The starting design was a helical minibinder of 63 residues, set against a SnoaL-like domain protein from Actinomycetes.

Target sequence: MDSTDIQQFYARHMQLLDGGEAGAWAATFTPDATFASPSMTEPVRGREGIAAGARAAAEGRAAAGEVHRHWVTMTTARSTADGIETVSCVQILATPRGGAPRVHLSCVMRDRLVRRGGELLVAERHITRDDRPDGGVDRASSGRQ

Starting binder: SEEEEELVKELQKLLEEAIKKNPDDAAAIMKAAAEYMKKNPEMRGNPKARELVRELLRKYSSA

Predicted complex (target, then binder):
């Protein structure tokens, strides 16, 4: 496991997201990847839904007149039988046109990465947000519990 | 200004209507904000309008 390889993956991965390349960004996930965050009622599965979320975010920041940058830092990684488990600190810097940057969101990102044909892909992503207390209970909208 | 305040209220109403109509569809809600800014390009830099859209980004952003 090469920590430089993981750092380069996250750099390219987030450059695609920040650049509005939603399809290419979604292609850095496995075809059946899951993506969960407090912003979602249910986890998103598959590249189509993942790309749709990225397109919505890009339209939103354009409407707000802002440039967003995902900073992924403080990444730890552990090899498992199922891939590479990572935990990272993520901040989104938002810079309004003509203005000063601010921290828009601060999050912890927990990924399972897999290697396919020499490339790293995200198989699972789970986000927790620092501005939303995690009471340890998922309040999904349907009668799942 | 009074005209600016009216435009901000109009944006707020538009976003609230989009949320009611598509409560689970972040893409549709953000598209409504983008369409408003296309029709009202003078508002793209407006601080109050930015704040309204920024709060939606906080609510619906996946990070």
């Amino acid at each position: 496991m090469d920590s430089t390889d993981i750092q380069q993956f996250y750099a390219r991965h987030m450059q695609l997201l920040d650049g509005g390349e939603a399809g290419a960004w979604a292609a850095t996930f496995t075809p059946d990847a899951t993506f969960a965050s407090p912003s979602m009622t249910e986890p998103v599965r598959g590249r189509e839904g993942i790309a749709a979320g990225a397109r919505a975010a890009a339209e939103g920041r354009a409407a707000a007149g802002e440039v967003h940058r995902h900073w992924v830092t403080m990444t730890t990684a552990r090899s498992t039988a199922d891939g590479i488990e990572t935990v990272s600190c993520v901040q989104i810097l938002a810079t309004p046109r003509g203005g000063a940057p601010r921290v828009h969101l601060s999050c912890v990102m927990r990924d399972r990465l897999v290697r396919r044909g020499g490339e790293l892909l995200v198989a699972e992503r789970h986000i927790t947000r620092d501005d939303r207390p995690d009471g340890g209970v998922d309040r999904a909208s349907s009668g799942r519990q | 200004s009074e005209e600016e305040e009216e435009l901000v209220k109009e944006l707020q109403k538009l976003l609230e209507e989009a949320i009611k109509k598509n409560p689970d569809d972040a893409a549709a809600i953000m598209k409504a904000a983008a369409e408003y800014m296309k029709k009202n390009p003078e508002m793209r830099g407006n601080p109050k309008a930015r704040e309204l859209v920024r709060e939606l980004l906080r609510k619906y952003s996946s990070a």

Every structure and effect on binding described here was computed by a predictive model, and none was measured.

The binder's second and fourth helices lay against the target helix that carries Ala56, Gly60, Ala63 and Ala64. The fourth also reached the target's strands around Arg102 and His104, and the binder's tail extended to target Phe35 and Cys107. Each variant was made from the best design so far, called the template.

The first variant combined A27Y and R50Y. Binder Ala27 had grazed the target helix, while Arg50 touched target Pro96 and hydrogen-bonded to the Ala64 backbone. As I read the prediction, the pair was a large loss for binding. No reliable pose emerged, and neither replacement could be blamed alone.

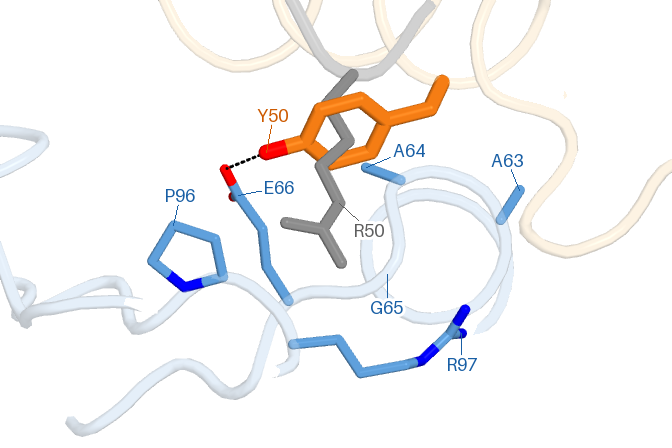
R50Y beside target Ala64 and Pro96, with the old side chain gray, the new one orange and target residues blue. The close-ups each come from a single predicted structure, whose polar contacts are dashed; the discussion ignores those that don't recur across predictions.

Next came A33E with R58K. Binder Ala33 had skimmed target Ala63, and Arg58 bonded to target His104, Arg129 and Asp131. In short, predicted binding was far worse. The model could not place the binder with confidence, leaving the cause unresolved.

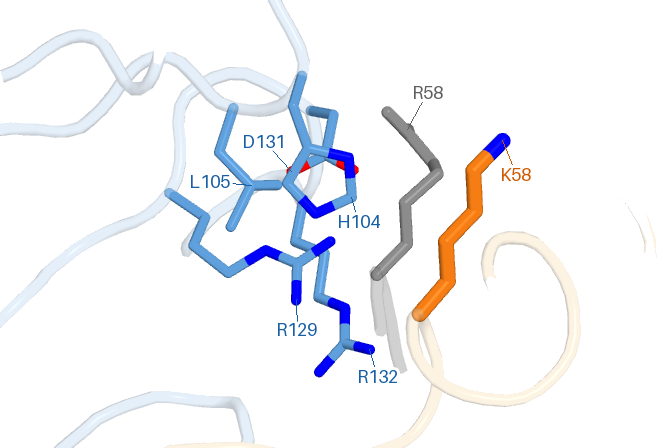
R58K overlaid on the template's pose, near target His104, Arg129 and Asp131.

V53Q changed a fourth-helix valine resting on target Gly60, Ala63 and Ala64. Following this replacement, the modelled complex was much less stable. Its pose was uncertain, but a longer, polar side chain probably suited this flat, nonpolar patch poorly.

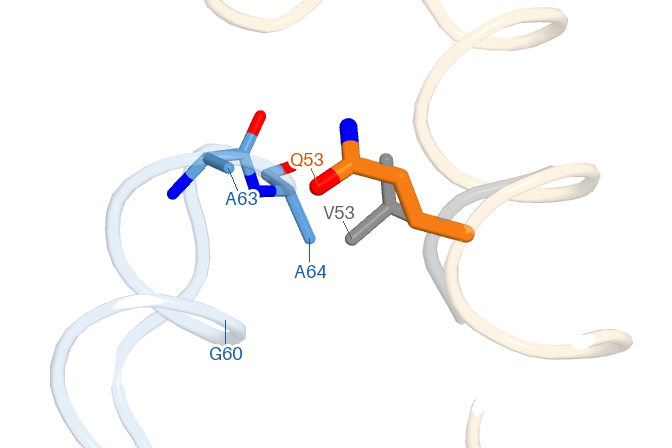
V53Q overlaid on the template's pose, near target Gly60, Ala63 and Ala64.

A63L enlarged the binder's last residue, which touched target Cys107. Predicted affinity was essentially unaltered, and the template stayed. Leucine additionally reached target Val90 and Ile127, suggesting spare room there, though the added contacts brought no clear benefit.

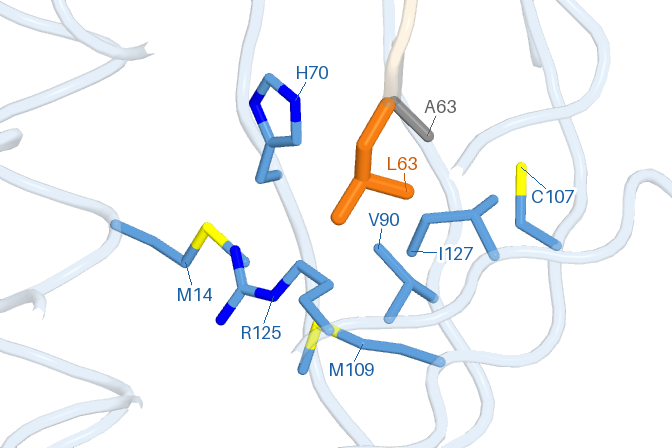
A63L among target Val90, Cys107 and Ile127.

S61T altered a tail serine whose backbone hydrogen-bonded to target Ser39. It was expected to weaken binding. There was no dependable pose to inspect, although threonine's branching may have hindered the tail's conformation.

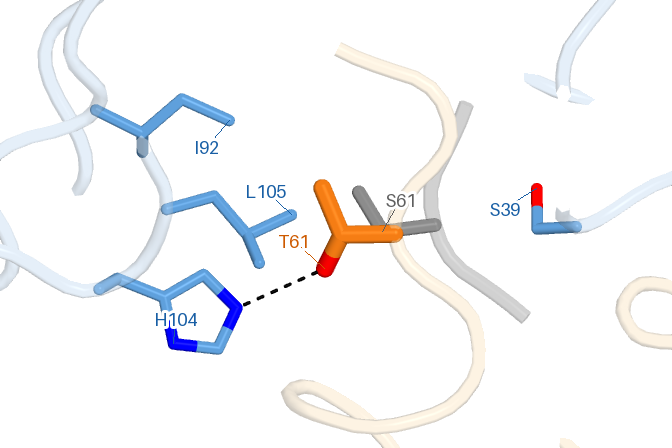
S61T near target Ser39 and His104.

M37W replaced a second-helix methionine lying against target Ala63. The model saw a heavy loss for binding. It settled on no convincing arrangement, perhaps because a rigid indole could not fit where flexible methionine had.

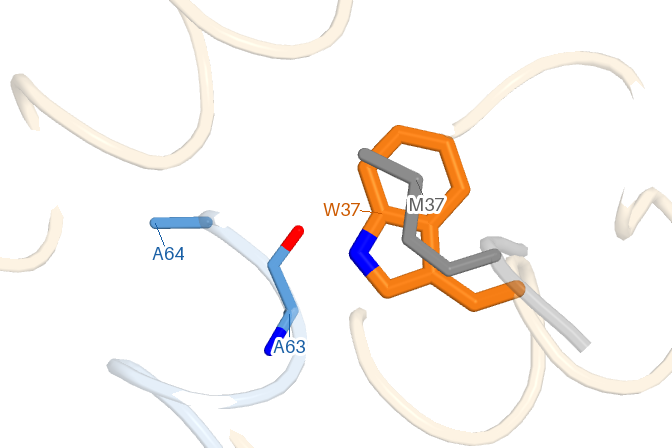
M37W beside target Ala63 and Ala64.

L57G removed a fourth-helix side chain that met target Gly60 and Arg61. In a word, the prediction was worse. The pose became doubtful; glycine plausibly cost both nonpolar contact and helix stability.

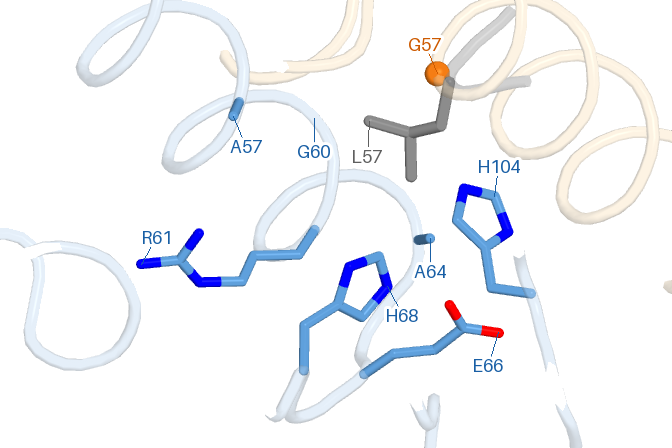
L57G facing target Gly60 and Arg61.

S62P and A63M changed the tail together, where serine touched target Phe35 and alanine touched Cys107. The computed complex was more stable, and this variant became the template. Binder Pro62 met target Ala57 and made a backbone hydrogen bond to Ser37, while Met63 nestled among target His70, Val90, Ile92 and Ile127. Binder Arg54 also gained a salt bridge to target Glu66. A stiffer tail and a better-filled pocket could both have helped, but their shares were not separated.

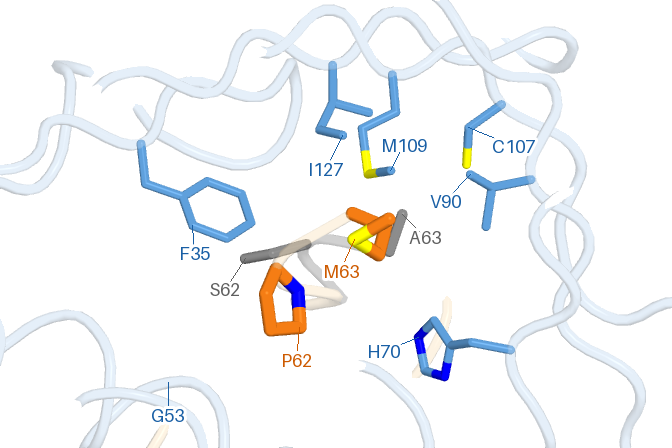
S62P and A63M with target Phe35, His70, Val90 and Ile127.

K31R exchanged a second-helix lysine that only brushed target Glu59. Predicted affinity was compromised. Arginine formed a salt bridge and a backbone hydrogen bond with that glutamate, so the contacts did not explain the decline.

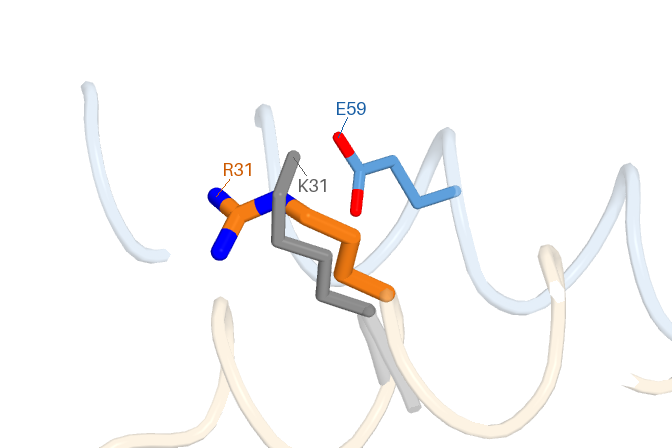
K31R beside target Glu59.

A27Y was then tried alone, at an alanine in light contact with target Ala56 and Glu59. It was expected to improve binding greatly and was carried forward. Tyrosine lay across target Arg55, Ala56 and Glu59, while binder Met30 and Ala34 gained contacts along the same helix. The ring probably covered surface beyond alanine's reach. This cast suspicion on R50Y in the first variant, although the tail had changed since.

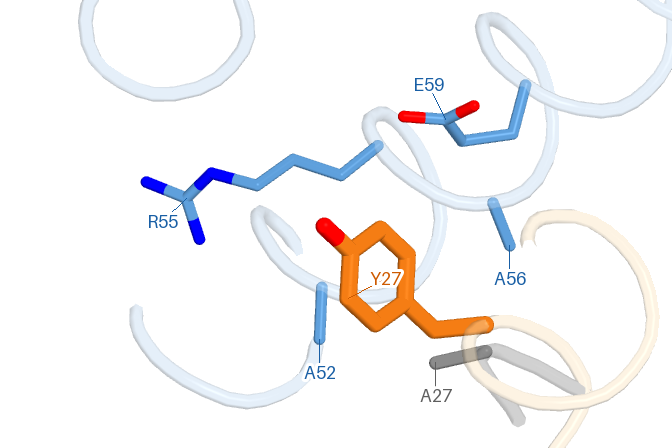
A27Y against target Arg55, Ala56 and Glu59.

K59E reversed the charge of a fourth-helix residue whose backbone bonded to target Arg132. By the model's account, it was a large loss for binding. Glutamate formed a salt bridge with that arginine, but binder Ser61 traded its bonds to target His104 and Arg129 for one to Ser39. Rearrangement of the tail may have outweighed the new charge pair.

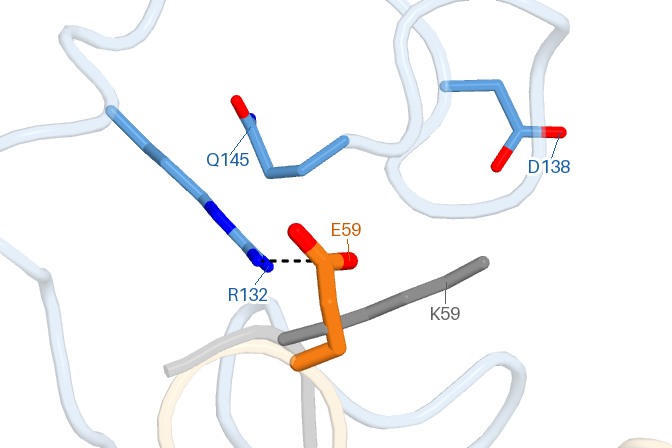
K59E near target Arg132 and Asp138.

K31I and A34D replaced second-helix residues that rested on target Glu59 and Ala63, respectively. Put briefly, the computed result was far worse. The pose shifted, isoleucine found no lasting contact, and aspartate sat near target Glu59. Charge repulsion was a plausible cause, though losing the lysine may also have mattered.

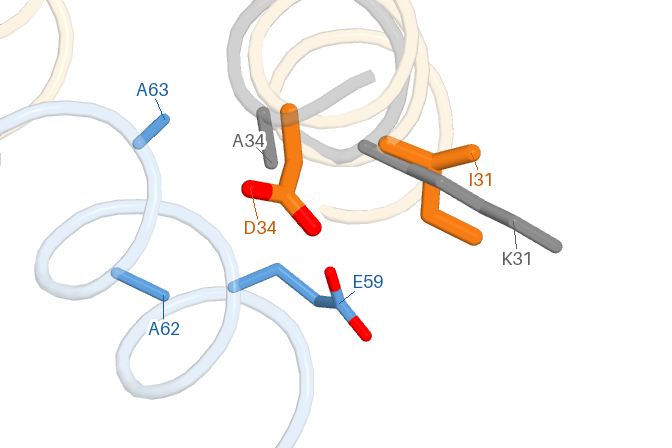
K31I and A34D near target Glu59, Ala62 and Ala63.

P62Y replaced the tail proline, which in this template touched target Phe35 and Met40 and bonded to Ser37. Afterwards, the modelled complex was far less stable. Tyrosine reached target Trp25 and Gly53 and bonded to the Ile50 backbone, but the Ser37 bond disappeared and binder Tyr27 left target Arg55 and Glu59. Accommodating the ring apparently disturbed packing elsewhere.

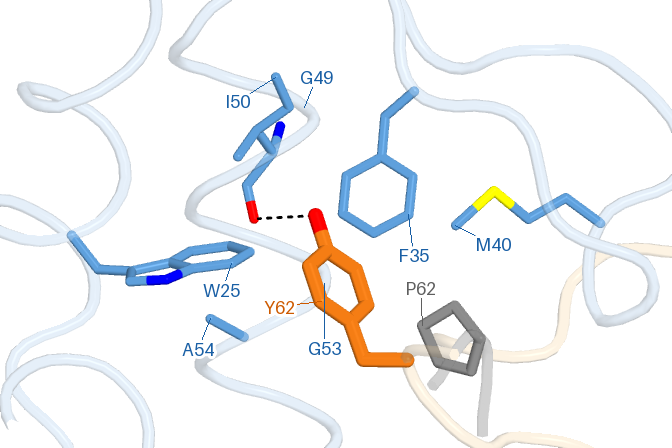
P62Y among target Trp25, Phe35, Met40 and Ile50.

R44Y changed a third-helix arginine that had no consistent contact with the target. Predicted affinity improved, and the replacement joined the template. Tyrosine settled on target Ala64 and Gly65, probably extending the interface over the end of that helix, and binder Ser61 gained a backbone bond to target Ser39.

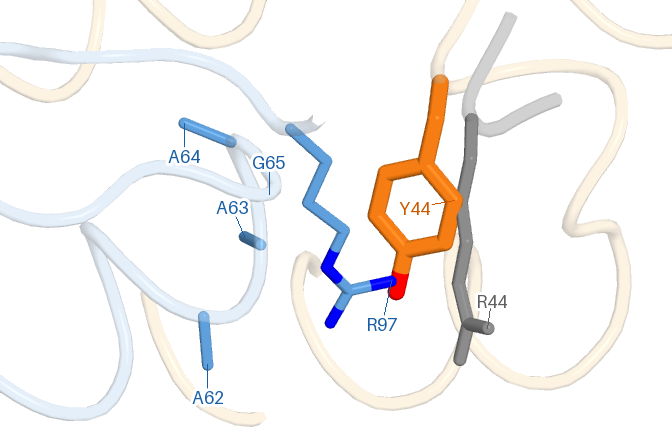
R44Y beside target Ala64 and Gly65.

L57M exchanged the binder leucine lying over target Gly60. It was expected to leave binding about as it was, and leucine was retained. Methionine also reached target Ala64, His68 and His104. Given the earlier glycine result, nonpolar bulk seemed to matter more here than exact shape.

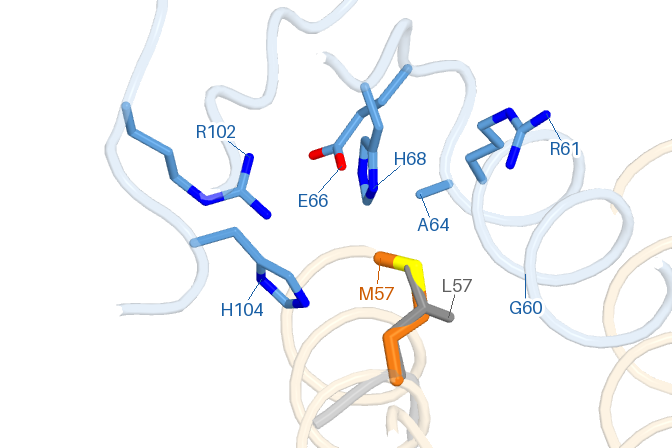
L57M with target Gly60, Ala64, His68 and His104.

M30I came with R54Q. Binder Met30 had covered target Ala56, Glu59 and Gly60, while Arg54 paired with target Glu66 beside Arg102. I read the prediction as a major loss for binding. Isoleucine scarcely reached the helix, glutamine exchanged the salt bridge for a hydrogen bond, and binder Tyr27 lost part of its packing. Either replacement could have been responsible.

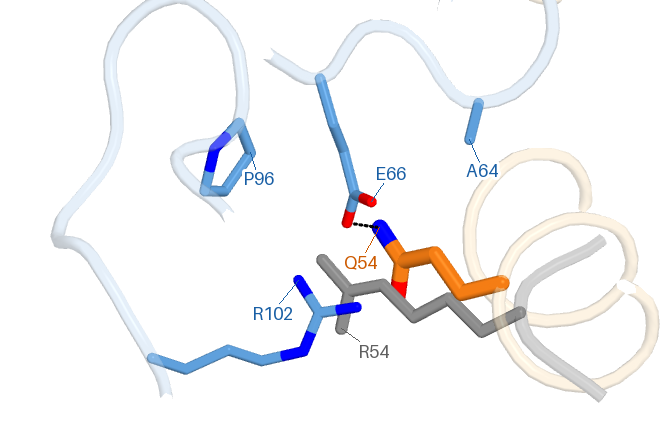
R54Q near target Glu66 and Arg102.

R54D changed that same binder arginine, the partner of target Glu66, on its own. The computed verdict was much worse. Aspartate paired with target Arg102 but put a negative charge near Glu66, suggesting that the glutamate was the more valuable partner or that arginine's length mattered.

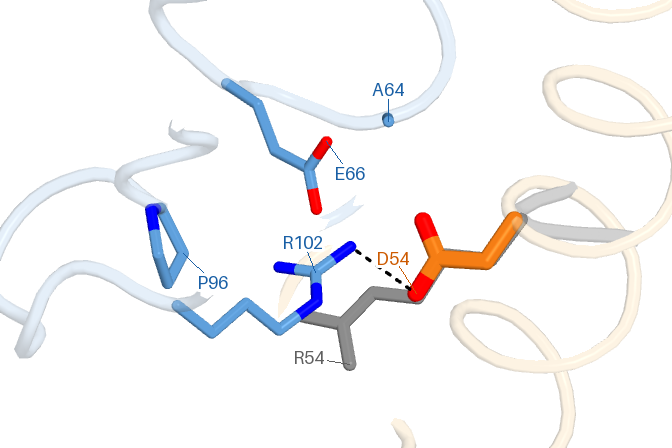
R54D near target Glu66 and Arg102.

A33G and V53M altered a binder alanine at the fringe of target Ala63 and the valine seated on target Ala63 and Ala64. With both replacements, the predicted complex was much less stable. Glycine made no persistent contact and methionine kept valine's partners, but binder Tyr44 lost target Ala64 and Gly65. Methionine may have crowded the ring away, or glycine may have loosened the second helix.

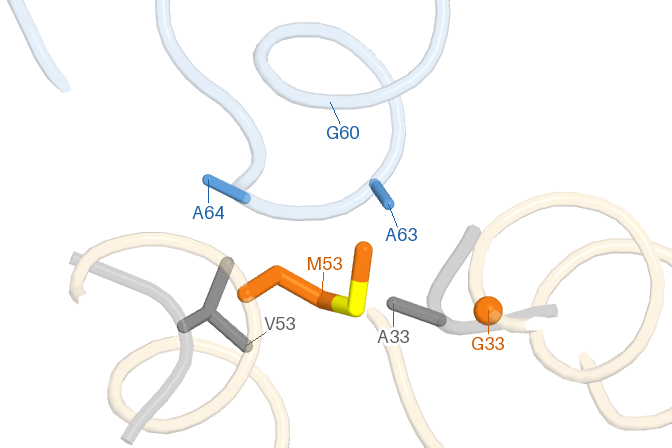
A33G and V53M by target Gly60, Ala63 and Ala64.

The best design overall carried A27Y, R44Y, S62P and A63M. Its interface was modelled with confidence, and its predicted binding was far better than at the start.

Final binder: SEEEEELVKELQKLLEEAIKKNPDDAYAIMKAAAEYMKKNPEMYGNPKARELVRELLRKYSPM

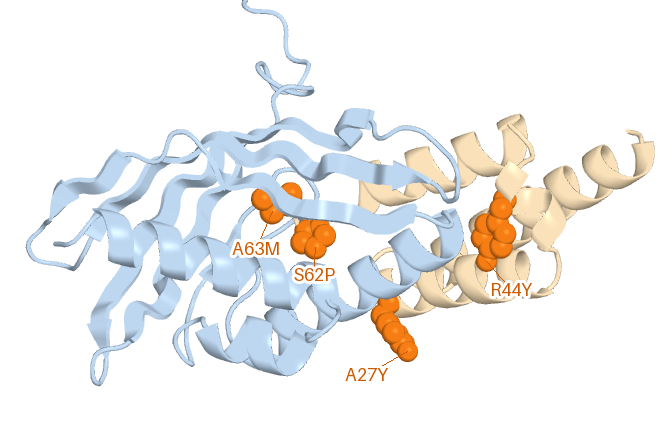
The final complex, with the target pale blue, the binder pale orange and side chains changed from the start as orange spheres.

The predictions favored broad, largely nonpolar cover of the target helix from Arg55 to Ala64. Binder Tyr27 and Tyr44 supplied aromatic rings at either end, each supported by a single replacement. Between them lay binder Met30, Ala34, Met37, Val53 and Leu57, with methionine also tolerated at 57. Among charged binder residues, the predictions favored keeping Arg54 opposite target Glu66, along with Lys31, Lys59 and, less certainly, Arg58. In the tail, they favored small Ser61 followed by Pro62 and Met63 together, the methionine reaching the pocket around target Val90, Ile92 and Ile127.

They disfavored tryptophan at binder position 37, glutamine at 53, glycine at 57, threonine at 61, tyrosine at 62 and acidic residues at 54 or 59. Warnings about positions 30, 33, 34 and 50 rested only on paired replacements. New salt bridges were a poor guide, since those formed at binder positions 31, 54 and 59 by direct replacement all came with weaker predicted binding.